# A nanobody against an Oceanospirillales tetratricopeptide repeat protein

Target, possibly a single domain of the protein: MSSIIFFFRQPGRLLSRWLLGVGLLALLAGCGSYQVSGGVSEGIDLAYQQYAEGDCVSTIQTLSRVERMLRSYRFLQPEVSLLRGLCLERQGYFVDAMETYNYIVTTFPQSEYAYRAKARLKVLSTQPAS

Starting nanobody: EVQLVESGGGLVQPGGSLRLSCAASGSTSGYLGMAWYRQAPGKGRELVAGIFSGGYIDYADSVKGRFTISRDNAKNTLYLQMNSLRPEDTAVYYCAFFQRGAFSHRLREYWGQGTLVTVSS

Predicted structure:
Amino acid sequence: MSSIIFFFRQPGRLLSRWLLGVGLLALLAGCGSYQVSGGVSEGIDLAYQQYAEGDCVSTIQTLSRVERMLRSYRFLQPEVSLLRGLCLERQGYFVDAMETYNYIVTTFPQSEYAYRAKARLKVLSTQPAS
Amino acid sequence: EVQLVESGGGLVQPGGSLRLSCAASGSTSGYLGMAWYRQAPGKGRELVAGIFSGGYIDYADSVKGRFTISRDNAKNTLYLQMNSLRPEDTAVYYCAFFQRGAFSHRLREYWGQGTLVTVSS
């Protein structure tokens, strides 16, 4: 409980002071990050979690909230829309899913998500209406 | 951990030109894109122009035809050529770098400290 405990008892303060100092230097040097999209980032991650759990009702609600925040992050729209389309398809809302995929293809034709949306459209267009 | 070094801001007369540069270094795993944003006093931050994965390029309507975004892949440097500058282009311009984590869909974003562009006679 001697010198080692003394160092361990103080490491949090020293680490905190050093971490604060490093963070401040990074901001001053222009090397740090300034996160302005926390709600968008967390919302997309949550939507993927909900989708992986099979909860498409919650996924679509989360994606709708994210979409309201995309004004400055328009490049995320095709990803958000693709995940929405996949949920609509899983729920059997095929017309709505195809409309969502067509939106991606038409509006973001160079996006990797447009390629994926085209693949889904092809599959849906060759299936019987069930 | 991406580091961004911005340069090229300054004072310019209306109708003039500036070229902004943003050199990026660090891990490029999960790259989604790079962009310029701007924030005028009393206004929200808005996208100016960006180059995103898959070659998608986006411009704000207010800058189309006047601004050109480009990237030098060898130098990992983003450029914004600003021509026909107007007083309403006065803002702090921020370079942004976007990536995705290897095991998360969480967006990681990195921002420069900003460079001031003033368009005034």
């Amino acid at each position: 409980m001697s010198s080692i405990i003394f160092f361990f008892r103080q490491p949090g303060r020293l680490l905190s002071r050093w971490l604060l100092g490093v963070g401040l230097l990074a901001l001053l040097a222009g090397c740090g990050s300034y996160q302005v999209s926390g709600g968008v980032s967390e919302g997309i991650d949550l939507a993927y979690q909900q989708y992986a759990e099979g909860d498409c009702v919650s996924t679509i609600q989360t994606l709708s909230r994210v979409e309201r925040m995309l004004r400055s992050y328009r490049f995320l729209q095709p990803e958000v829309s693709l995940l929405r389309g996949l949920c609509l398809e899983r729920q059997g809302y095929f017309v709505d899913a195809m409309e969502t995929y067509n939106y991606i293809v038409t509006t973001f034709p160079q996006s990797e998500y447009a390629y994926r949306a085209k693949a889904r459209l092809k599959v849906l267009s060759t299936q019987p209406a069930s | 951990e991406v580091q961004l070094v911005e340069s090229g801001g300054g004072l310019v007369q209306p109708g003039g030109s500036l070229r902004l540069s943003c050199a990026a270094s660090g891990s490029t795993s999960g790259y989604l894109g790079m962009a310029w944003y701007r924030q005028a006093p009393g206004k929200g931050r808005e996208l100016v122009a960006g180059i995103f994965s898959g070659g998608y390029i986006d411009y704000a309507d207010s800058v189309k035809g006047r601004f050109t975004i480009s990237r030098d892949n060898a130098k990992n440097t983003l450029y914004l050529q600003m021509n026909s500058l107007r007083p309403e282009d006065t803002a702090v311009y921020y370079c942004a770098f976007f990536q995705r984590g290897a095991f998360s869909h969480r967006l990681r974003e990195y921002w420069g400290q900003g460079t001031l562009v003033t368009v005034s006679s």

The site combines the target's helical residues around Ser41 to Tyr48 and Arg74 to Glu79 with loop residues such as Tyr34, Ser37, Tyr73 and Phe108. The binder meets it through its CDR2 and CDR3 loops and part of its framework. Numbering is sequential along each chain and follows no antibody scheme.

Every structure and binding outcome here is computed, not measured. Each design is built on and compared with the reference, the best binder so far, and its replacements are kept only if it becomes the new reference.

## CDR2 and the flanks of CDR3

Assuming the binder acquires F52K/H105I, the complex is predicted to be far less stable. In the reference, binder Phe52 rests on target Phe75, while binder His105 lies against target Tyr48 and makes a backbone hydrogen bond to target Asp45. The variant has no reliable pose, and neither replacement can be singled out.

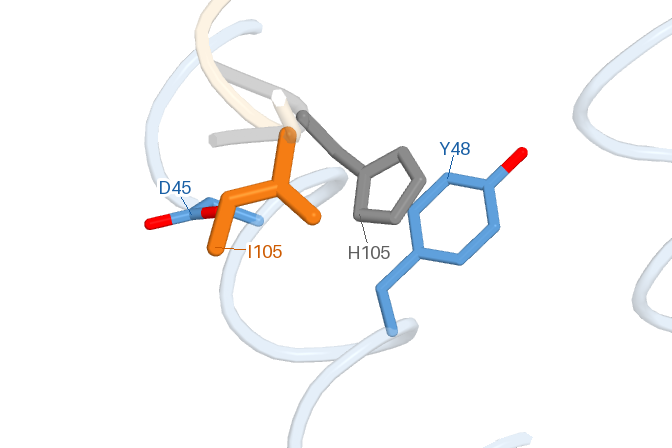
H105I laid onto the earlier pose near target Asp45 and Tyr48, with the old side chain gray, the new one orange and target residues blue. Dashes in these pictures mark polar contacts in a single prediction; the description keeps to bonds found in a majority of the models.

Under the E109Y variant, the modelled interaction is essentially unaffected, and the reference stays. Binder Glu109 hydrogen-bonds to target Ser37 and Tyr73; the tyrosine instead leans on target Val36. The pose shifts, and binder Tyr37 stops packing against target Ser72. The new nonpolar contact may roughly offset the losses.

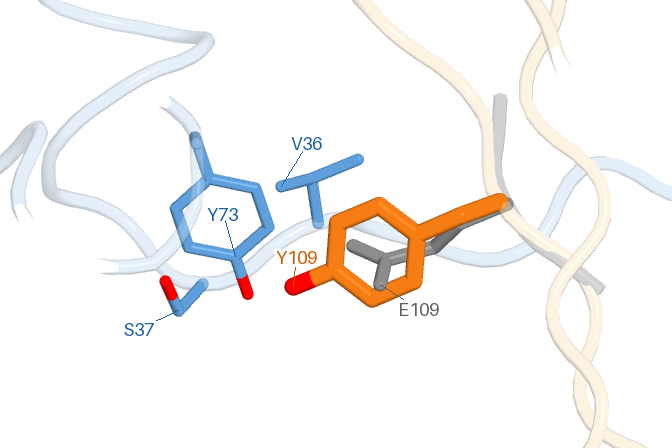
E109Y near target Val36, Ser37 and Tyr73, with the old binder laid onto the new pose.

The binder is altered by S53G/Y56W/R108I. Its predicted grip tightens, and this design becomes the reference. Binder Trp56 gives up the tyrosine's hydrogen bond to target Arg74, keeps target Phe75 and Phe108, and reaches target Gln110. Binder Gly53 and Ile108, at positions previously without steady contact, only graze target Gln110 and Gln35 respectively. A broader ring plausibly suits this aromatic patch, but the gain belongs to the replacements together.

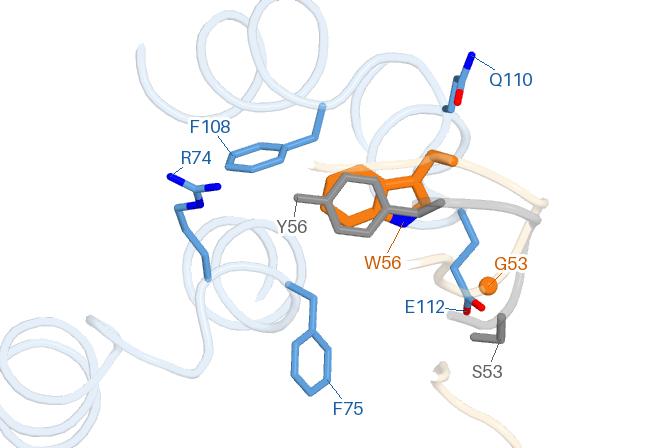
Y56W and S53G near target Arg74, Phe75, Phe108 and Gln110.

Note on E109Y in this new background: it weakens predicted affinity. Binder Tyr109 loses the glutamate's hydrogen bond to target Tyr73 but still packs there, and adds packing and a backbone hydrogen bond with target Val36. Elsewhere, binder Arg106 loses its salt bridge to target Glu42, and binder Leu107 trades target Tyr73 for Leu76. These disturbances may outweigh the local gain.

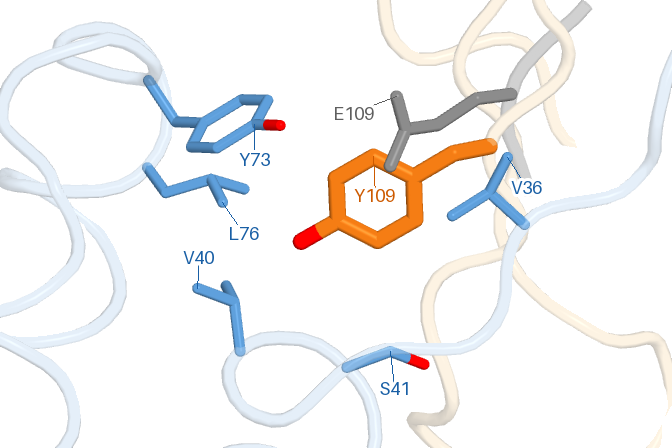
E109Y near target Val36, Tyr73 and Leu76.

## CDR3 along the target's helices

With F98S/S104T/R106K, the complex is expected to be much less stable, and no dependable pose emerges. The design removes the binder's Phe98 ring from target Tyr73 and Phe75, shortens the cationic side chain paired with target Glu42, and adds bulk at binder position 104, which skims target Asp45. Their separate costs are unknown.

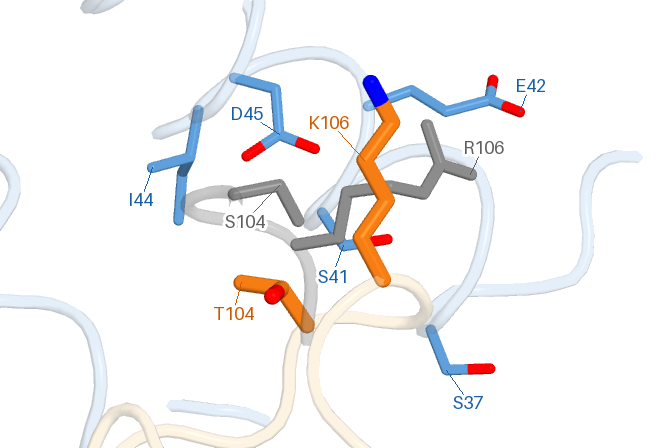
R106K and S104T near target Ser41, Glu42 and Asp45.

Under R106W, the modelled interaction is disfavoured. The tryptophan covers target Val36, Ser41 and Asp45 but cannot replace the salt bridge to target Glu42, and binder His105 loses its backbone bond to target Asp45. New hydrogen bonds to target Gln110 and Gln35 do not compensate, suggesting that this acidic spot prefers charge to bulk.

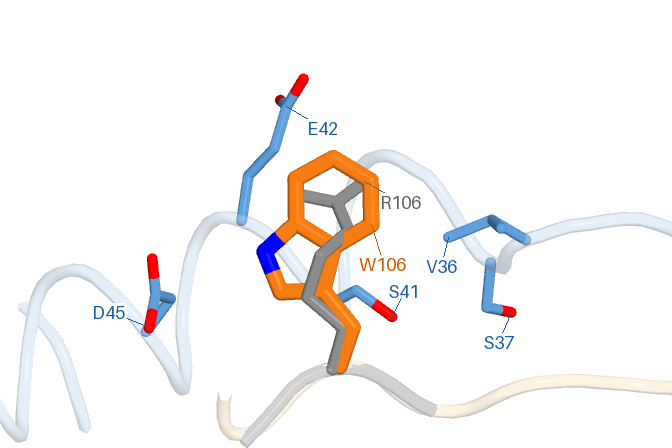
R106W near target Val36, Ser41, Glu42 and Asp45.

H105N loosens the binder's predicted grip. The asparagine still touches target Tyr48, but the backbone bond to target Asp45 disappears. Binder Arg100 gains a hydrogen bond to target Tyr113, while binder Trp56 leaves target Gln110. The histidine ring may help hold the loop's main chain in bonding position.

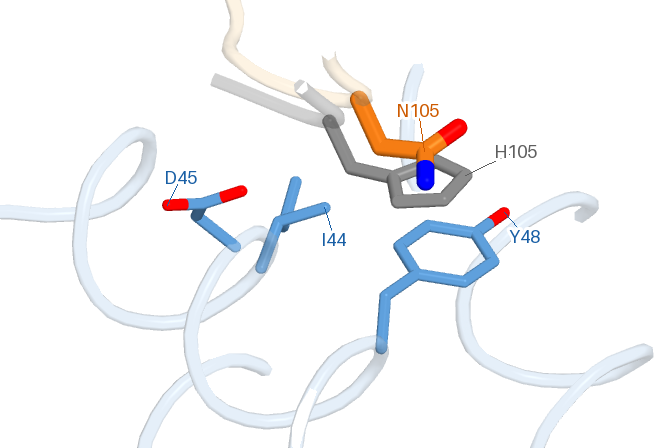
H105N near target Ile44, Asp45 and Tyr48.

Note on F52R/R106L: predicted affinity falls sharply. The design puts a charge where the binder's Phe52 meets target Phe75 and a hydrocarbon where its Arg106 meets target Glu42. Either mismatch could matter, but there is no trustworthy pose to examine.

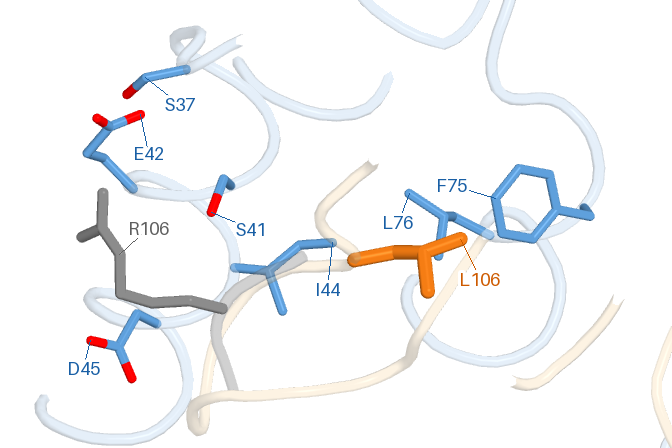
R106L laid onto the earlier pose near target Ser41, Glu42 and Asp45.

Assuming the binder acquires R100W, the computed complex is far less stable. The tryptophan lies against target Leu76 and Glu79, without the arginine's salt bridge to the latter. Binder His105 and Arg106 also lose their bonds to target Asp45 and Glu42, so the ion pair at position 100 may steady the whole loop.

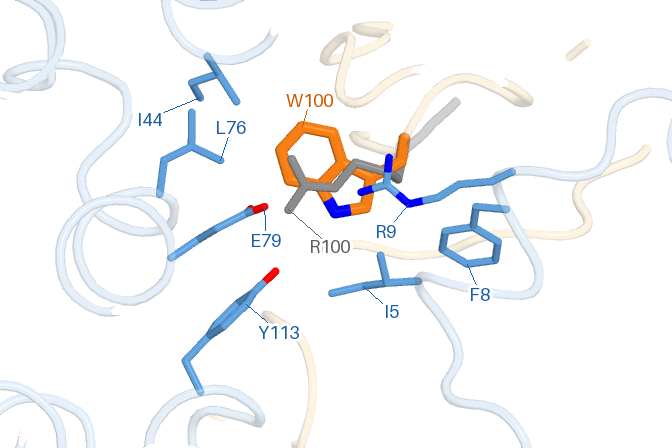
R100W near target Leu76 and Glu79, with the old binder laid onto the new pose.

Under L107I, the predicted interaction is favoured, and this design becomes the reference. Binder residue 107 keeps its backbone bond to target Ser41, while its packing moves from target Ser41, Tyr73 and Phe75 to Leu76. Binder Leu32 eases away from target Phe75. The branched isoleucine may fit better, though the contacts alone do not explain the gain.

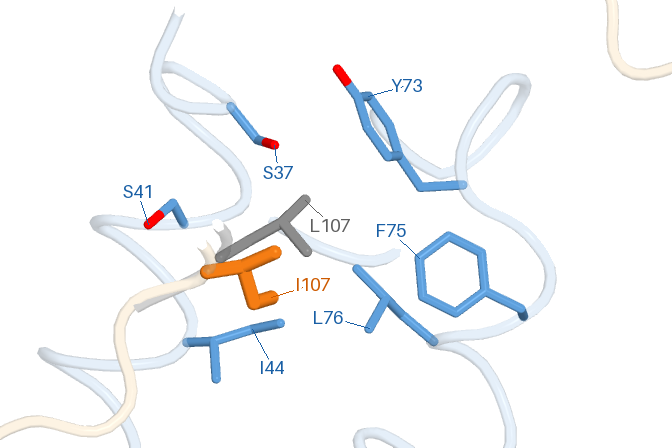
L107I near target Ser41, Tyr73, Phe75 and Leu76.

The binder is altered by H105P, and its modelled grip loosens greatly. Proline packs against target Asp45 and Tyr48, but the backbone bond to Asp45 is gone, as with asparagine. Proline has no amide hydrogen and restricts the main chain, which may account for the larger penalty.

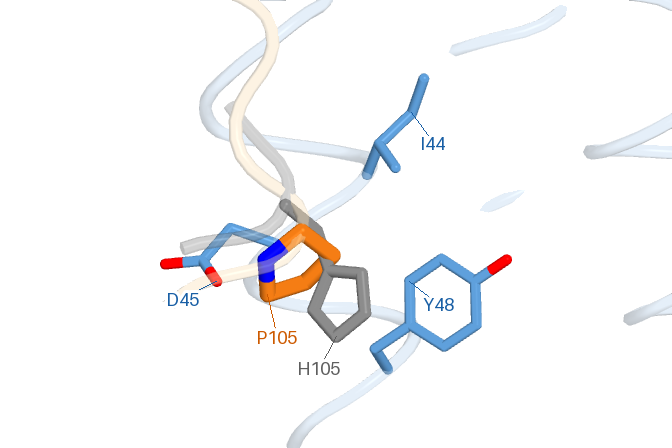
H105P near target Ile44, Asp45 and Tyr48.

Note on S104H/I107N/Y110V: expected affinity drops steeply, and the pose is too uncertain to read. The design enlarges the residue beside target Asp45, makes the partner of target Leu76 polar, and removes the ring resting on target Tyr34. Any of these could contribute.

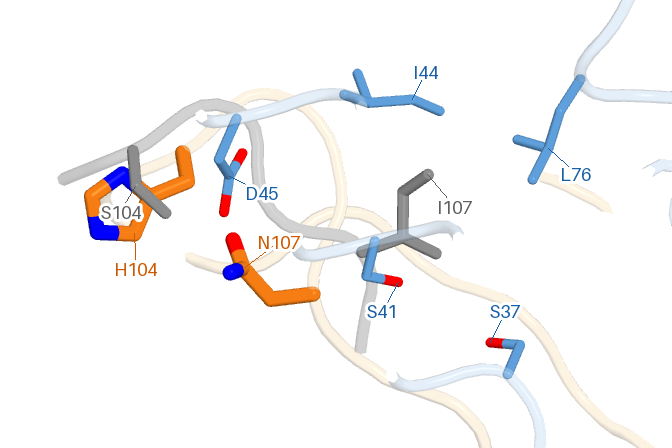
I107N and S104H near target Ser41, Asp45 and Leu76.

## The base of CDR3 and the neighbouring loops

With G101S/E109Y, the complex is predicted to be more stable, and this design becomes the reference. Binder position 101 has no steady target contact before or after. Binder Tyr109 gives up the glutamate's hydrogen bonds to target Ser37 and Tyr73, still packs on both, and bonds backbone to backbone with target Gln35. Since E109Y alone did not help earlier, its value may depend on Ser101, Ile107 or both in the binder.

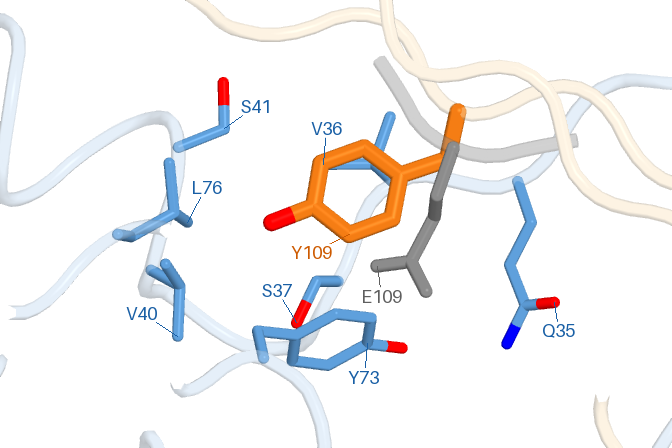
E109Y near target Gln35, Ser37 and Tyr73.

Under L32I/G53R/F98M, the modelled interaction is strongly disfavoured. Binder Ile32 sits more closely on target Phe75, and binder Arg53 forms a salt bridge with target Glu112. Binder Met98, however, keeps only target Phe75, whereas phenylalanine also reached Tyr73. That loss is a plausible cause, though not isolated.

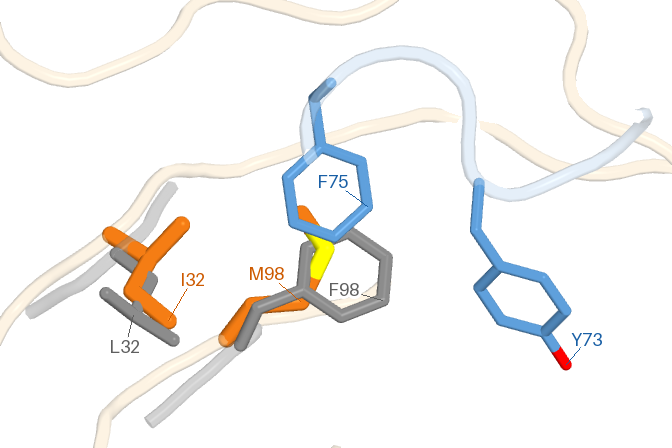
F98M and L32I near target Tyr73 and Phe75.

Y109H loosens the predicted grip. The histidine still packs against target Ser37 and Tyr73 but lacks the backbone bond to target Gln35. In this background, the larger tyrosine ring may position the main chain better.

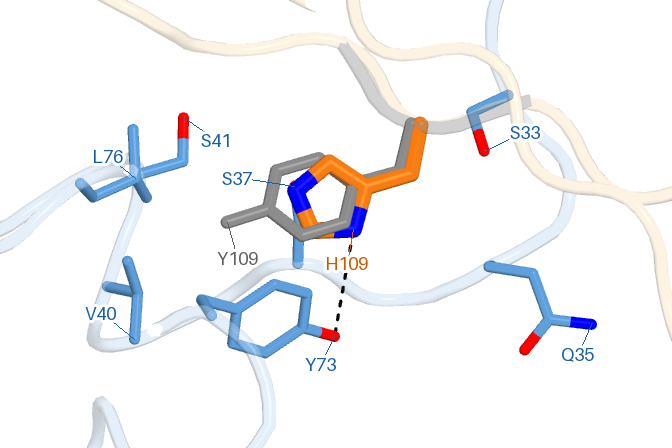
Y109H near target Gln35, Ser37 and Tyr73.

Note on G54Y/D58N/R106V: it weakens computed affinity. Binder Tyr54 reaches target Glu112, where glycine only brushed target Gln110. Binder Asn58 loses the salt bridge to target Arg74, and binder Val106 merely touches target Asp45, the arginine's ionic partner in the current reference. The lost charge pairing probably outweighs the added packing.

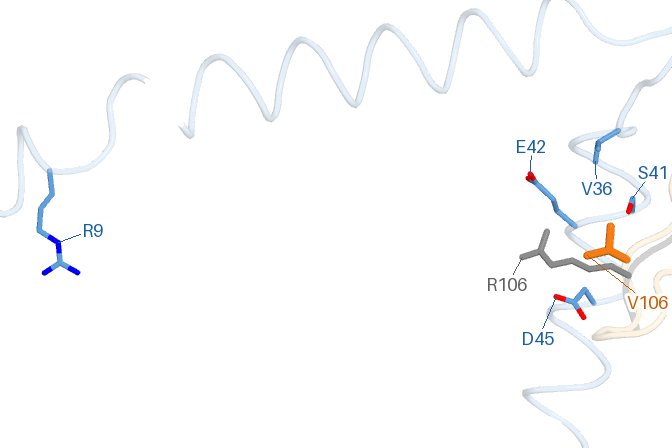
R106V near target Ser41, Glu42 and Asp45.

Assuming the binder acquires L32Y/R100I, the predicted complex is much less stable. Binder Tyr32 hydrogen-bonds to the backbone of target Phe75 and packs on Phe75 and Tyr113. Binder Ile100 loses the salt bridge to target Glu79 and lies against target Glu112 and Tyr113. The pose shifts, and binder His105 swaps its backbone bond from target Asp45 to Tyr113. This echoes R100W, although L32Y may contribute.

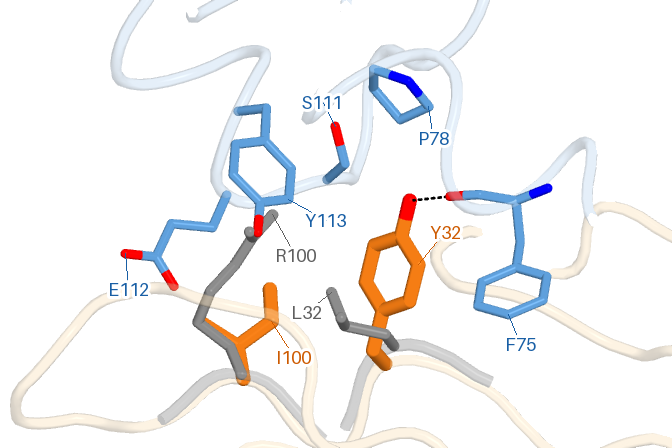
R100I and L32Y near target Phe75, Glu112 and Tyr113, with the old binder laid onto the new pose.

Under F52Y/R106H/Y109I, the modelled interaction is disfavoured. Binder Tyr52 stays on target Phe75. Binder His106 replaces the salt bridge with hydrogen bonds to target Ser41 and Asp45, while binder Ile109 keeps only target Tyr73 and loses the backbone bond to target Gln35. Both losses resemble earlier ones, but their shares are unresolved.

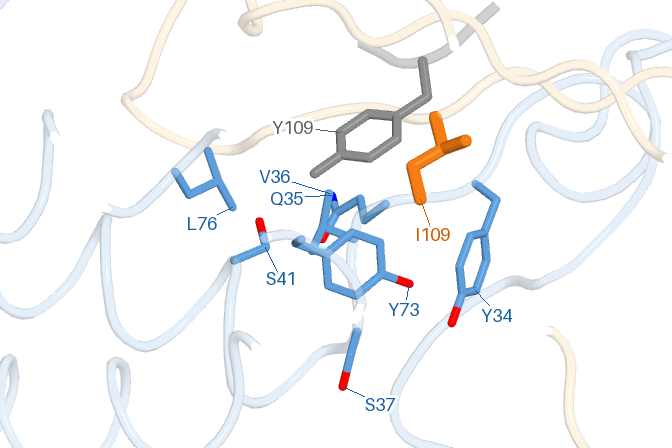
Y109I near target Gln35, Ser37 and Tyr73.

## What this target asks of a binder

The best design carries S53G/Y56W/G101S/L107I/R108I/E109Y. It is predicted to bind far better than the starting nanobody, with a confidently modelled interface.

Its sequence: EVQLVESGGGLVQPGGSLRLSCAASGSTSGYLGMAWYRQAPGKGRELVAGIFGGGWIDYADSVKGRFTISRDNAKNTLYLQMNSLRPEDTAVYYCAFFQRSAFSHRIIYYWGQGTLVTVSS

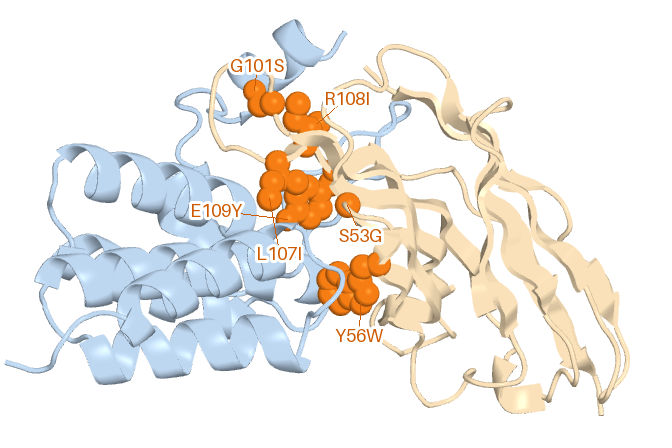
The final complex, with the target pale blue, the binder pale orange and side chains that differ from the start as orange spheres.

The predictions favour an aromatic cover for target Tyr73, Phe75 and Phe108, supplied by binder Phe52, Trp56 and Phe98, although these positions were only changed alongside others. Around it they favour complementary charges: binder Arg100 at target Glu79, binder Arg106 at target Glu42 and Asp45, and, less directly tested, binder Asp58 at target Arg74.

They also favour CDR3 side chains that accompany backbone hydrogen bonds: binder His105 with target Asp45, binder Ile107 with target Ser41, and binder Tyr109 with target Gln35, the last in a loop that also carries Ser101 and Ile107. In the framework, binder Tyr37 and Trp111 rest on target Ser72 and Gln35 and were never varied.

The changes to avoid, by these predictions, are hydrophobic replacements for binder Arg100 or Arg106, proline or asparagine at 105, and histidine in place of Tyr109. Added packing generally fails to make up for a lost salt bridge.